# Mutating a nanobody against a LytR/AlgR family response regulator

The target was a LytR/AlgR family response regulator transcription factor from Cytophagales.

Target sequence, possibly a single domain: MKYTYVIVDDDEAFVTLLKHQLSFFDDLEFLESYGRTISAATGIERLKPDIIFLDMEVDILTGLDILKVVHPKSKIIVISNSMAYQEEADALGVHDYIQKPIESLDRLRESVDRIATS

Starting nanobody, numbered sequentially along the chain: QVQLQESGGGLVQSGGSLRLSCAASRNGVSLDAVGWYRQAPGNQRELVASIAGYDTTNYVDSVKGRFTISRDIAENTVYLQMNSLNPEDTAVYYCKGIKDEGGVEDSYWGKGTQVTVSS

Computed backbone of the complex, before any changes:
């Protein structure tokens, strides 16, 4: 079974690298990426992905603002340069919080594997 | 059609080194990312190292510090340098290449090369 995912991050280079790294995961299927919060909110409602890889600093709104507006059923994996949003993310029930840069394939693999047990 | 070919496997004593190569067929196809997997008998195939873009590398913890993935863009070849080998590294090693054209990804597998580490 493949989990579908989207990426919400305005750093196009990071989006490309993350997408390519995740392509080595046989249980994931990429749907779309969004560099703007409004596009992300609309796309999440339309695509209903299983997983959202979410940057906290996208454009003028935070990634958490998207979650507060859309209320998706997706599993949220935050990937961010900053730990400043961790407490708020935890309160919203995000699945995982990973600080950039992603330093280990095991860290990503473990995060995705836990989706099956949660 | 793009075909990947691994080479450089073989038999080596514990503590030794091998360098694996993964080369794409000609025609100027450059891969956007390459991953090395290994599969020991009776186990699932596991990703152990990847390189994306120019030099963005990642490893599983069990090989970090011992294995180095690198690429030679001019030769269109990706290498896996394996140092300090131990018997638990014994496996068939496969490369997988990703080609991304405008958001459309194709993937290609190599046929595998055997690495055997004796004690």
């Amino acid at each position: 079974m493949k989990y579908t995912y989207v990426i919400v991050d305005d750093d196009e280079a990071f989006v490309t690298l993350l997408k390519h790294q995740l392509s080595f995961f046989d249980d994931l299927e990429f749907l779309e990426s969004y560099g703007r919060t409004i596009s992300a909110a609309t796309g999440i409602e339309r695509l209903k992905p299983d997983i959202i890889f979410l940057d906290m600093e996208v454009d003028i709104l935070t990634g958490l603002d998207i979650l507060k507006v859309v209320h998706p059923k997706s599993k949220i994996i935050v990937i961010s340069n900053s730990m400043a949003y961790q407490e708020e993310a935890d309160a919203l029930g995000v699945h995982d919080y990973i600080q950039k840069p992603i330093e280990s394939l095991d860290r990503l693999r473990e995060s995705v594997d836990r989706i099956a047990t949660s | 059609q793009v075909q990947l070919q691994e080479s450089g496997g073989g038999l080596v004593q514990s503590g030794g080194s091998l360098r694996l190569s993964c080369a794409a067929s000609r025609n100027g196809v450059s891969l956007d990312a390459v991953g090395w997997y290994r599969q020991a008998p009776g186990n699932q195939r596991e990703l152990v190292a990847s390189i994306a873009g120019y030099d963005t590398t990642n490893y599983v913890d069990s090989v970090k510090g011992r294995f180095t993935i690198s690429r030679d863009i001019a030769e269109n070849t990706v290498y896996l340098q394996m140092n300090s080998l131990n018997p638990e590294d014994t496996a068939v090693y496969y490369c997988k290449g990703i080609k991304d054209e405008g958001g459309v990804e194709d993937s290609y597998w190599g046929k595998g090369t055997q690495v055997t580490v004796s004690s």

All structures and outcomes came from computation, and none was measured by experiment.

## Trial 1: E105L

Glu105, in the binder's CDR3, lay against target Lys19 and hydrogen-bonded to target Ser23. The E105L variant was predicted to bind better than the starting design and became the running best.

Leucine gave up the hydrogen bond but touched both Lys19 and His20 of the target, while binder Asp32 lost contact with His20. Nonpolar contact with this helix was probably worth more than the polar bond.

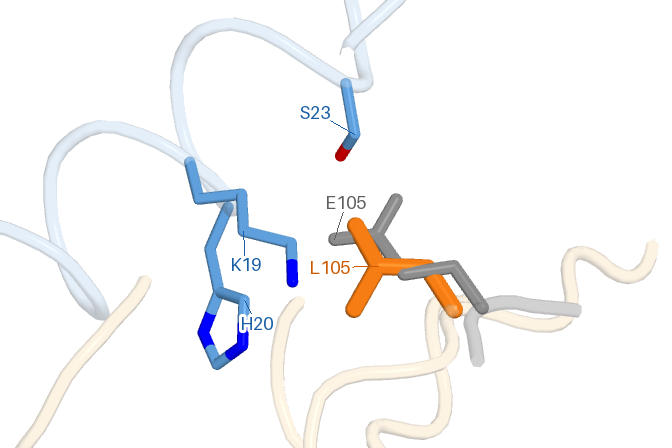
E105L beside target Lys19, His20 and Ser23, with the old side chain gray, the new one orange and target residues blue. The close-ups each come from a single predicted structure, whose polar contacts are dashed; a bond that most other predictions lack is treated as absent in the text.

## Trial 2: D100G

Asp100 in CDR3 rested against target His20 and formed a hydrogen bond with it. The prediction for D100G was a large loss of affinity, and the mutation was dropped.

Glycine bonded to His20 through its backbone, and binder Asp32 regained that histidine, but binder Val60 lost target Leu105. A backbone bond apparently could not replace the side chain, and glycine may also have loosened the loop.

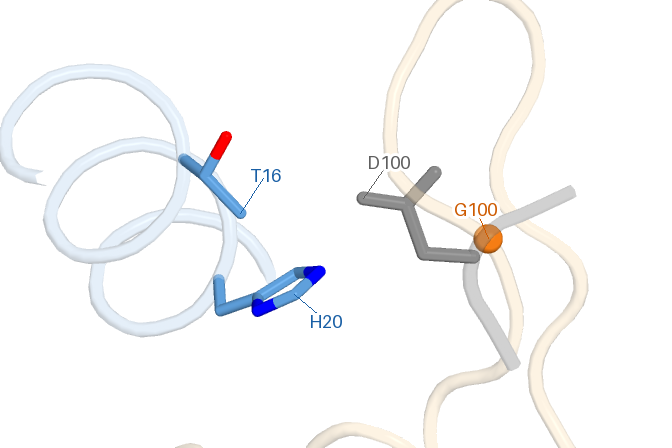
D100G with target Thr16 and His20.

## Trial 3: K99L

Lys99 in CDR3 had no stable contact with the target. Predicted affinity following K99L turned out far lower, so lysine stayed.

The variant could not be placed reliably on the target. The contacts did not explain this, although an effect on loop shape was possible.

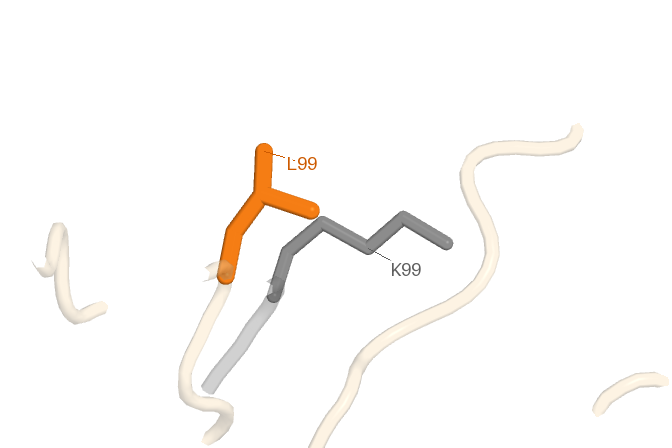
K99L, with no target residue near enough to draw.

## Trial 4: K96E

Lys96 in CDR3 engaged three target residues, forming a hydrogen bond to the Ser23 backbone, a contact with Phe24 and a salt bridge to Asp26. Compared with the running best, the binder carrying K96E showed a large loss of computed affinity and was set aside.

No dependable binding arrangement emerged. The charge reversal probably repelled Asp26, besides removing the hydrogen-bond donor.

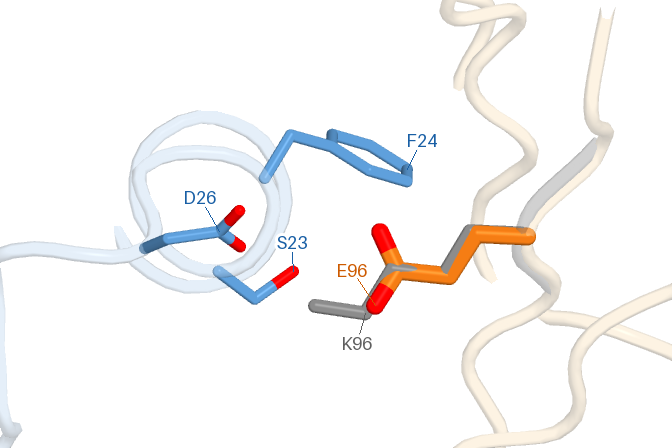
K96E laid onto the earlier design's pose, with target Ser23, Phe24 and Asp26.

## Trial 5: A52L

Ala52 in CDR2 only grazed target Leu17, His20 and Gln21. Next to the running best, the A52L variant was predicted to bind better, and the mutation was carried forward with E105L.

Leucine settled against all three residues, and binder Ser50 gained a hydrogen bond to Gln21. Binder Ala33 and Thr56 lost their contacts with His20 and Leu17, respectively. The larger side chain probably filled space that alanine had left empty along the helix.

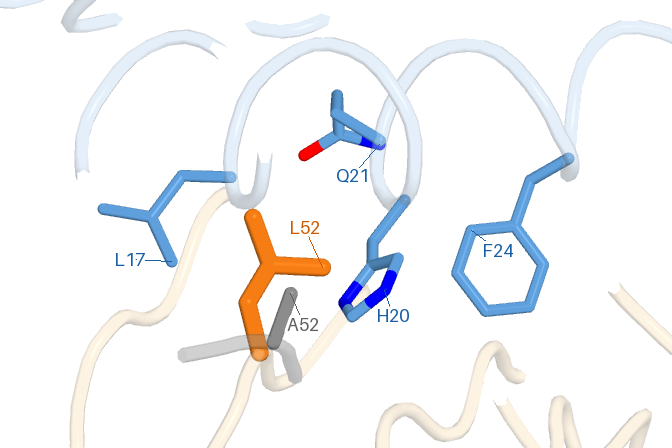
A52L with target Leu17, His20, Gln21 and Phe24.

## Trial 6: N58D

Asn58 in CDR2 hydrogen-bonded to target Gln21 and touched target Leu105. In the presence of N58D, modelled binding appeared greatly diminished, and the running best stood.

Aspartate contacted target Ser104 and Leu105 and bonded to the latter's backbone. However, neither it nor binder Ser50 now bonded to Gln21. Binder Tyr59 also lost its backbone bond to target Leu105, and binder Leu47 parted from target Phe25. A charge beside this largely nonpolar patch may have unsettled its neighbours.

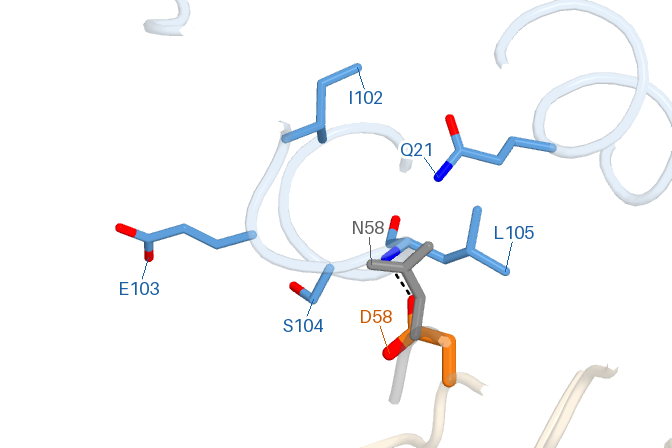
N58D with target Gln21, Ile102, Ser104 and Leu105.

## Trial 7: N58L

The same binder asparagine, spanning target Gln21 and Leu105, was next changed to leucine. Against the running best, N58L was computed to be better, and it joined E105L and A52L.

Leucine forfeited the bond to Gln21 but kept target Leu105 and reached target Ile102. These two aliphatic side chains probably suited a hydrocarbon partner better than an amide or a carboxylate.

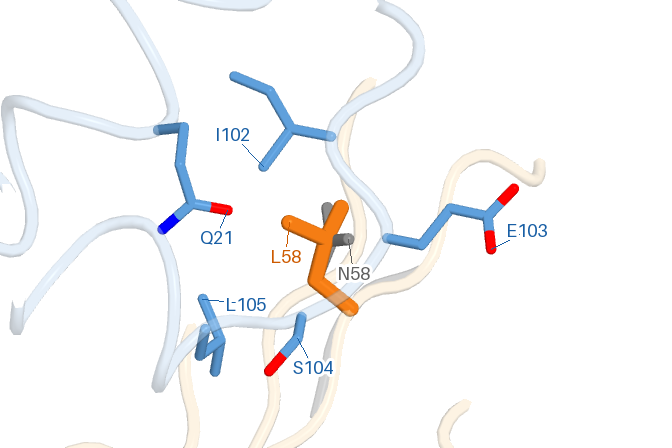
N58L with target Gln21, Ile102, Ser104 and Leu105.

## Trial 8: A33T

Ala33 in CDR1 sat against target Phe24. The computed reading of A33T was a loss of affinity, so alanine was retained.

Threonine kept Phe24 and added target His20, so the contacts alone did not account for the loss. Its branched, polar side chain may have fitted the space poorly.

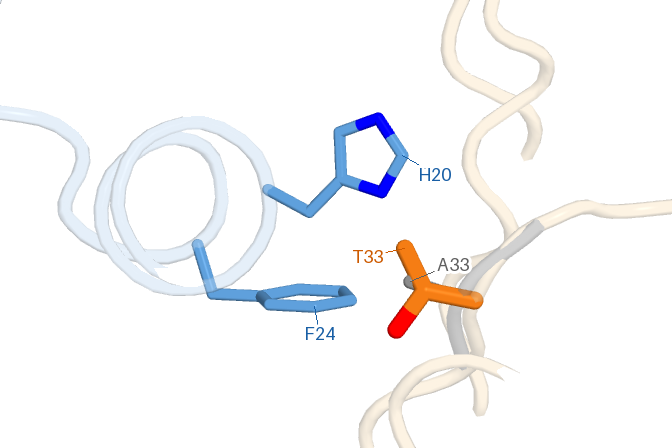
A33T with target His20 and Phe24.

## Trial 9: K96I

Binder Lys96 still bonded to the backbone of target Ser23 and touched Phe24, although its salt bridge was absent from the running best. After K96I, predicted affinity came out far lower, and the mutation was discarded.

Isoleucine kept the contact with Phe24 but could not donate the hydrogen bond, and binder Tyr37 no longer lay against that residue. Together with K96E, this suggested a need for lysine's reach and terminal amine.

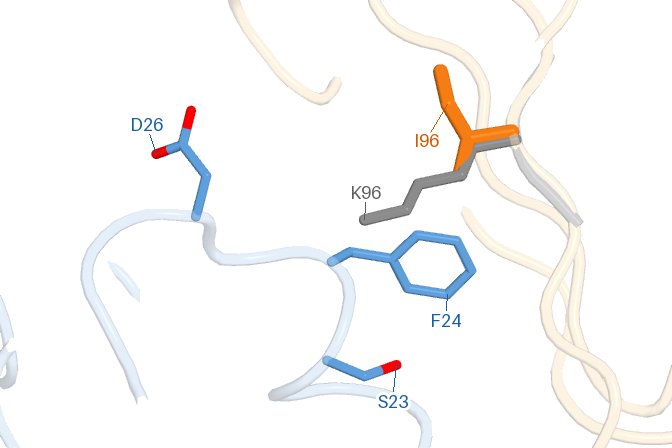
K96I with target Ser23, Phe24 and Asp26.

## Trial 10: L52G

Binder Leu52 covered target Leu17, His20 and Gln21. Relative to the running best, the binder with L52G showed a loss of predicted affinity, and leucine remained.

Glycine merely brushed His20 and Gln21. Binder Ala33 and Gly53 picked up His20, and binder Tyr54 reached target Ala13, while in CDR3 Gly103 lost its bond to target Lys19 and Leu105 left His20. The new contacts apparently did not make up for the missing nonpolar bulk.

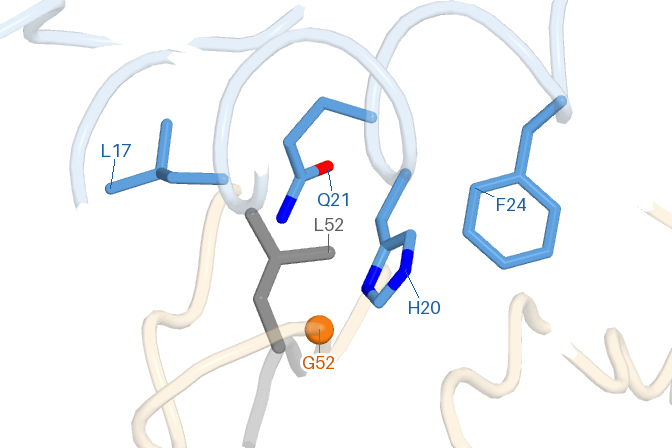
L52G with target Leu17, His20, Gln21 and Phe24.

## Trial 11: G35Y

Gly35 in CDR1 made only glancing contact with target Phe24. The G35Y variant was expected to bind far worse than the running best and was not kept.

Its position on the target was uncertain. The tyrosine ring probably competed for the space occupied by Phe24.

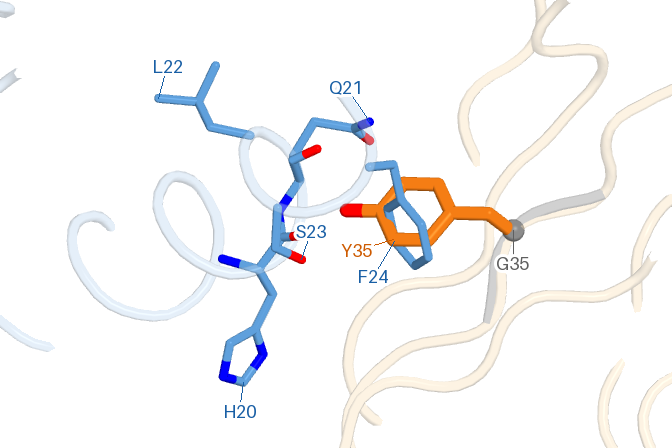
G35Y laid onto the earlier design's pose, with target His20 through Phe24.

## Trial 12: I98D

Ile98 in CDR3 leaned on target Phe24. With I98D present, modelled binding appeared much weaker, and isoleucine was kept.

No reliable complex was obtained. The mutation probably removed part of the nonpolar surface around Phe24 and introduced a charge that was costly to bury.

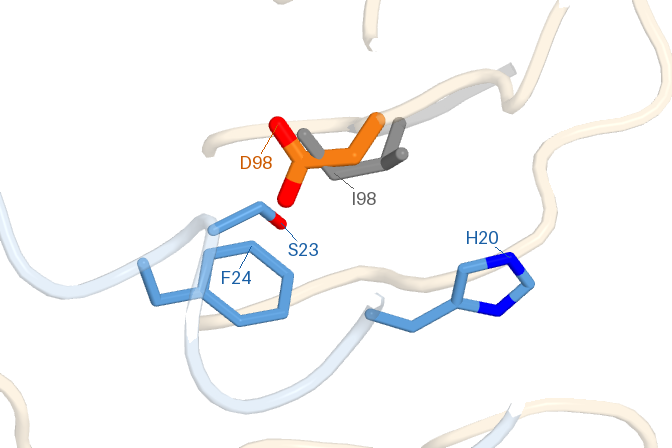
I98D laid onto the earlier design's pose, with target His20, Ser23 and Phe24.

## Trial 13: G35H

Binder Gly35, just within reach of target Phe24, was this time replaced by histidine. Against the running best, G35H was computed to be far worse, so glycine stayed.

As with tyrosine, the complex could not be modelled with confidence. Similar results from two chemically different rings pointed to a lack of room.

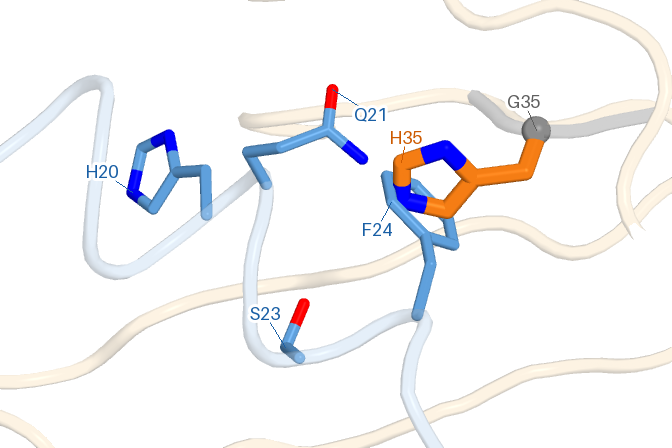
G35H laid onto the earlier design's pose, with target His20, Gln21, Ser23 and Phe24.

## Trial 14: L52R

Binder Leu52, lying across target Leu17, His20 and Gln21, was changed to arginine. The prediction for L52R was a steep fall in affinity, and the running best was unchanged.

Arginine kept Leu17 and His20 and hydrogen-bonded to the latter, but lost Gln21. Binder Lys96 regained its salt bridge with target Asp26. These polar gains seemingly could not offset placing a long, charged side chain where leucine had fitted.

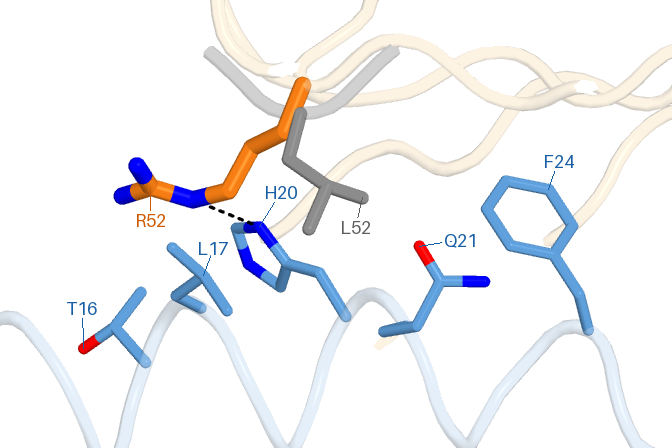
L52R with target Thr16, Leu17, His20, Gln21 and Phe24.

## Trial 15: D106N

The binder's Asp106, in CDR3, made no lasting contact with the target. Computed affinity following D106N was essentially unchanged, and the mutation was not adopted.

Asparagine found no steady partner either, which suggested that the charge here mattered little to recognition.

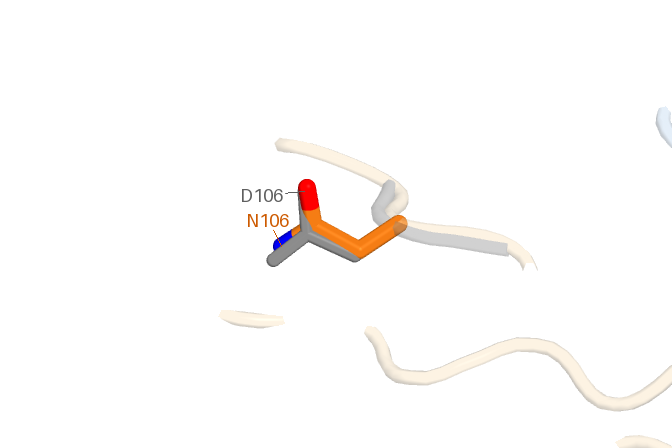
D106N, with no target residue near enough to draw.

## Trial 16: S50G

Ser50 in CDR2 hydrogen-bonded to target Gln21 and touched target Phe24. Compared with the running best, the binder carrying S50G showed a large predicted loss of affinity and was set aside.

Glycine lost the bond and only skimmed target Phe24 and Leu105. Binder Tyr37 no longer rested on Phe24, and binder Tyr59 and Val60 lost their links to target Leu105. New contacts from binder Leu52, Lys96 and Ile98 did not compensate. Serine may have helped to align the surrounding interface.

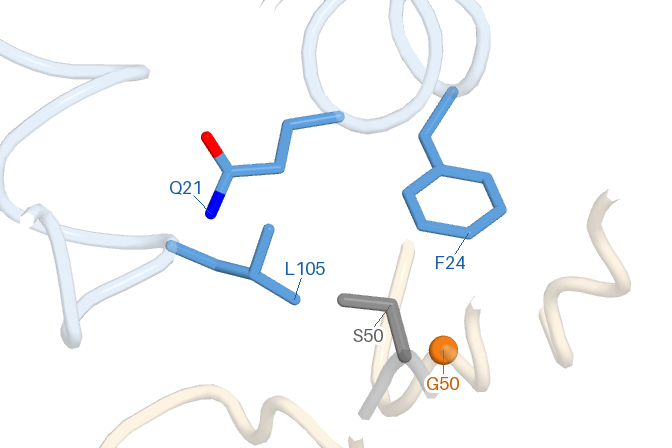
S50G with target Gln21, Phe24 and Leu105.

## Trial 17: L58Y

Binder Leu58 nestled against target Ile102 and Leu105. Next to the running best, the L58Y variant was predicted to bind worse, so leucine was retained.

Tyrosine touched the same two residues, leaving the difference unexplained by contacts. Its flat, larger ring may have matched the aliphatic surface less closely.

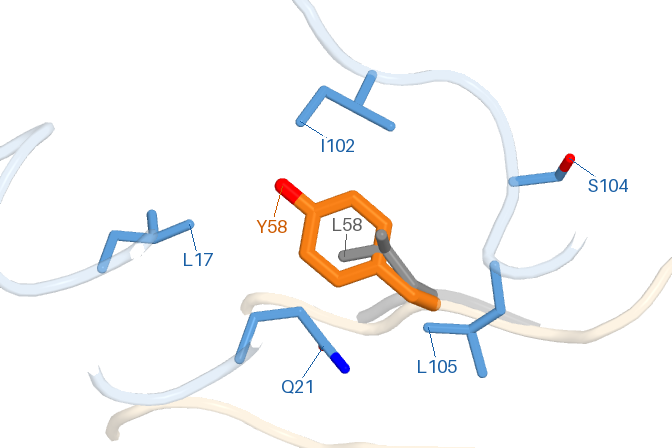
L58Y with target Leu17, Gln21, Ile102, Ser104 and Leu105.

## The final design: A52L/N58L/E105L

The best design overall carried A52L/N58L/E105L. It was predicted to bind far better than the starting nanobody, through a confidently modelled interface.

Final sequence: QVQLQESGGGLVQSGGSLRLSCAASRNGVSLDAVGWYRQAPGNQRELVASILGYDTTLYVDSVKGRFTISRDIAENTVYLQMNSLNPEDTAVYYCKGIKDEGGVLDSYWGKGTQVTVSS

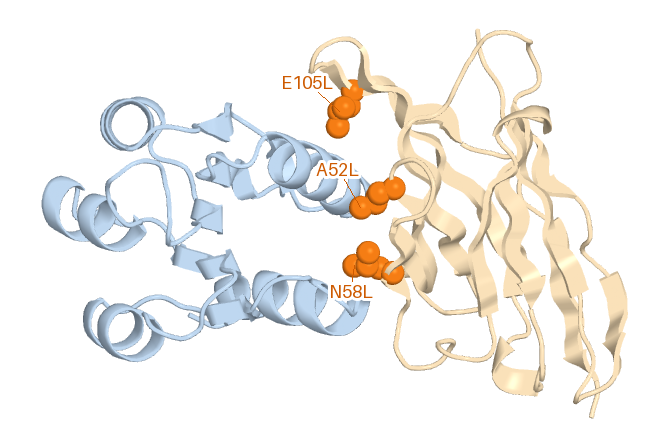
The final complex, with the target pale blue, the binder pale orange and the A52L/N58L/E105L side chains as orange spheres.

## What this target wants from a binder

The predictions favored a close fit around target Phe24, supplied by binder Ala33, Tyr37, Leu47, Ser50, Lys96 and Ile98, with Gly35 apparently leaving room for the ring. Around this centre they favored three binder leucines: Leu52 against target Leu17, His20 and Gln21; Leu58 against target Ile102 and Leu105; and Leu105 against target Lys19 and His20.

They also favored keeping the binder's polar side chains at Ser50, Lys96 and Asp100, which bonded to target Gln21, the Ser23 backbone and His20, respectively. Binder Tyr59, Val60, Asp61 and Lys64 held the target's Glu103 to Asp106 segment but, like Tyr37 and Leu47, were never varied.

On these predictions, the binder changes to avoid were rings at 35, threonine at 33, arginine at 52, aspartate or tyrosine at 58, aspartate at 98, glutamate or isoleucine at 96, and glycine at 50, 52 or 100. Leucine helped where it met the target's surface, but was strongly disfavored in place of Lys99, which had no steady contact there.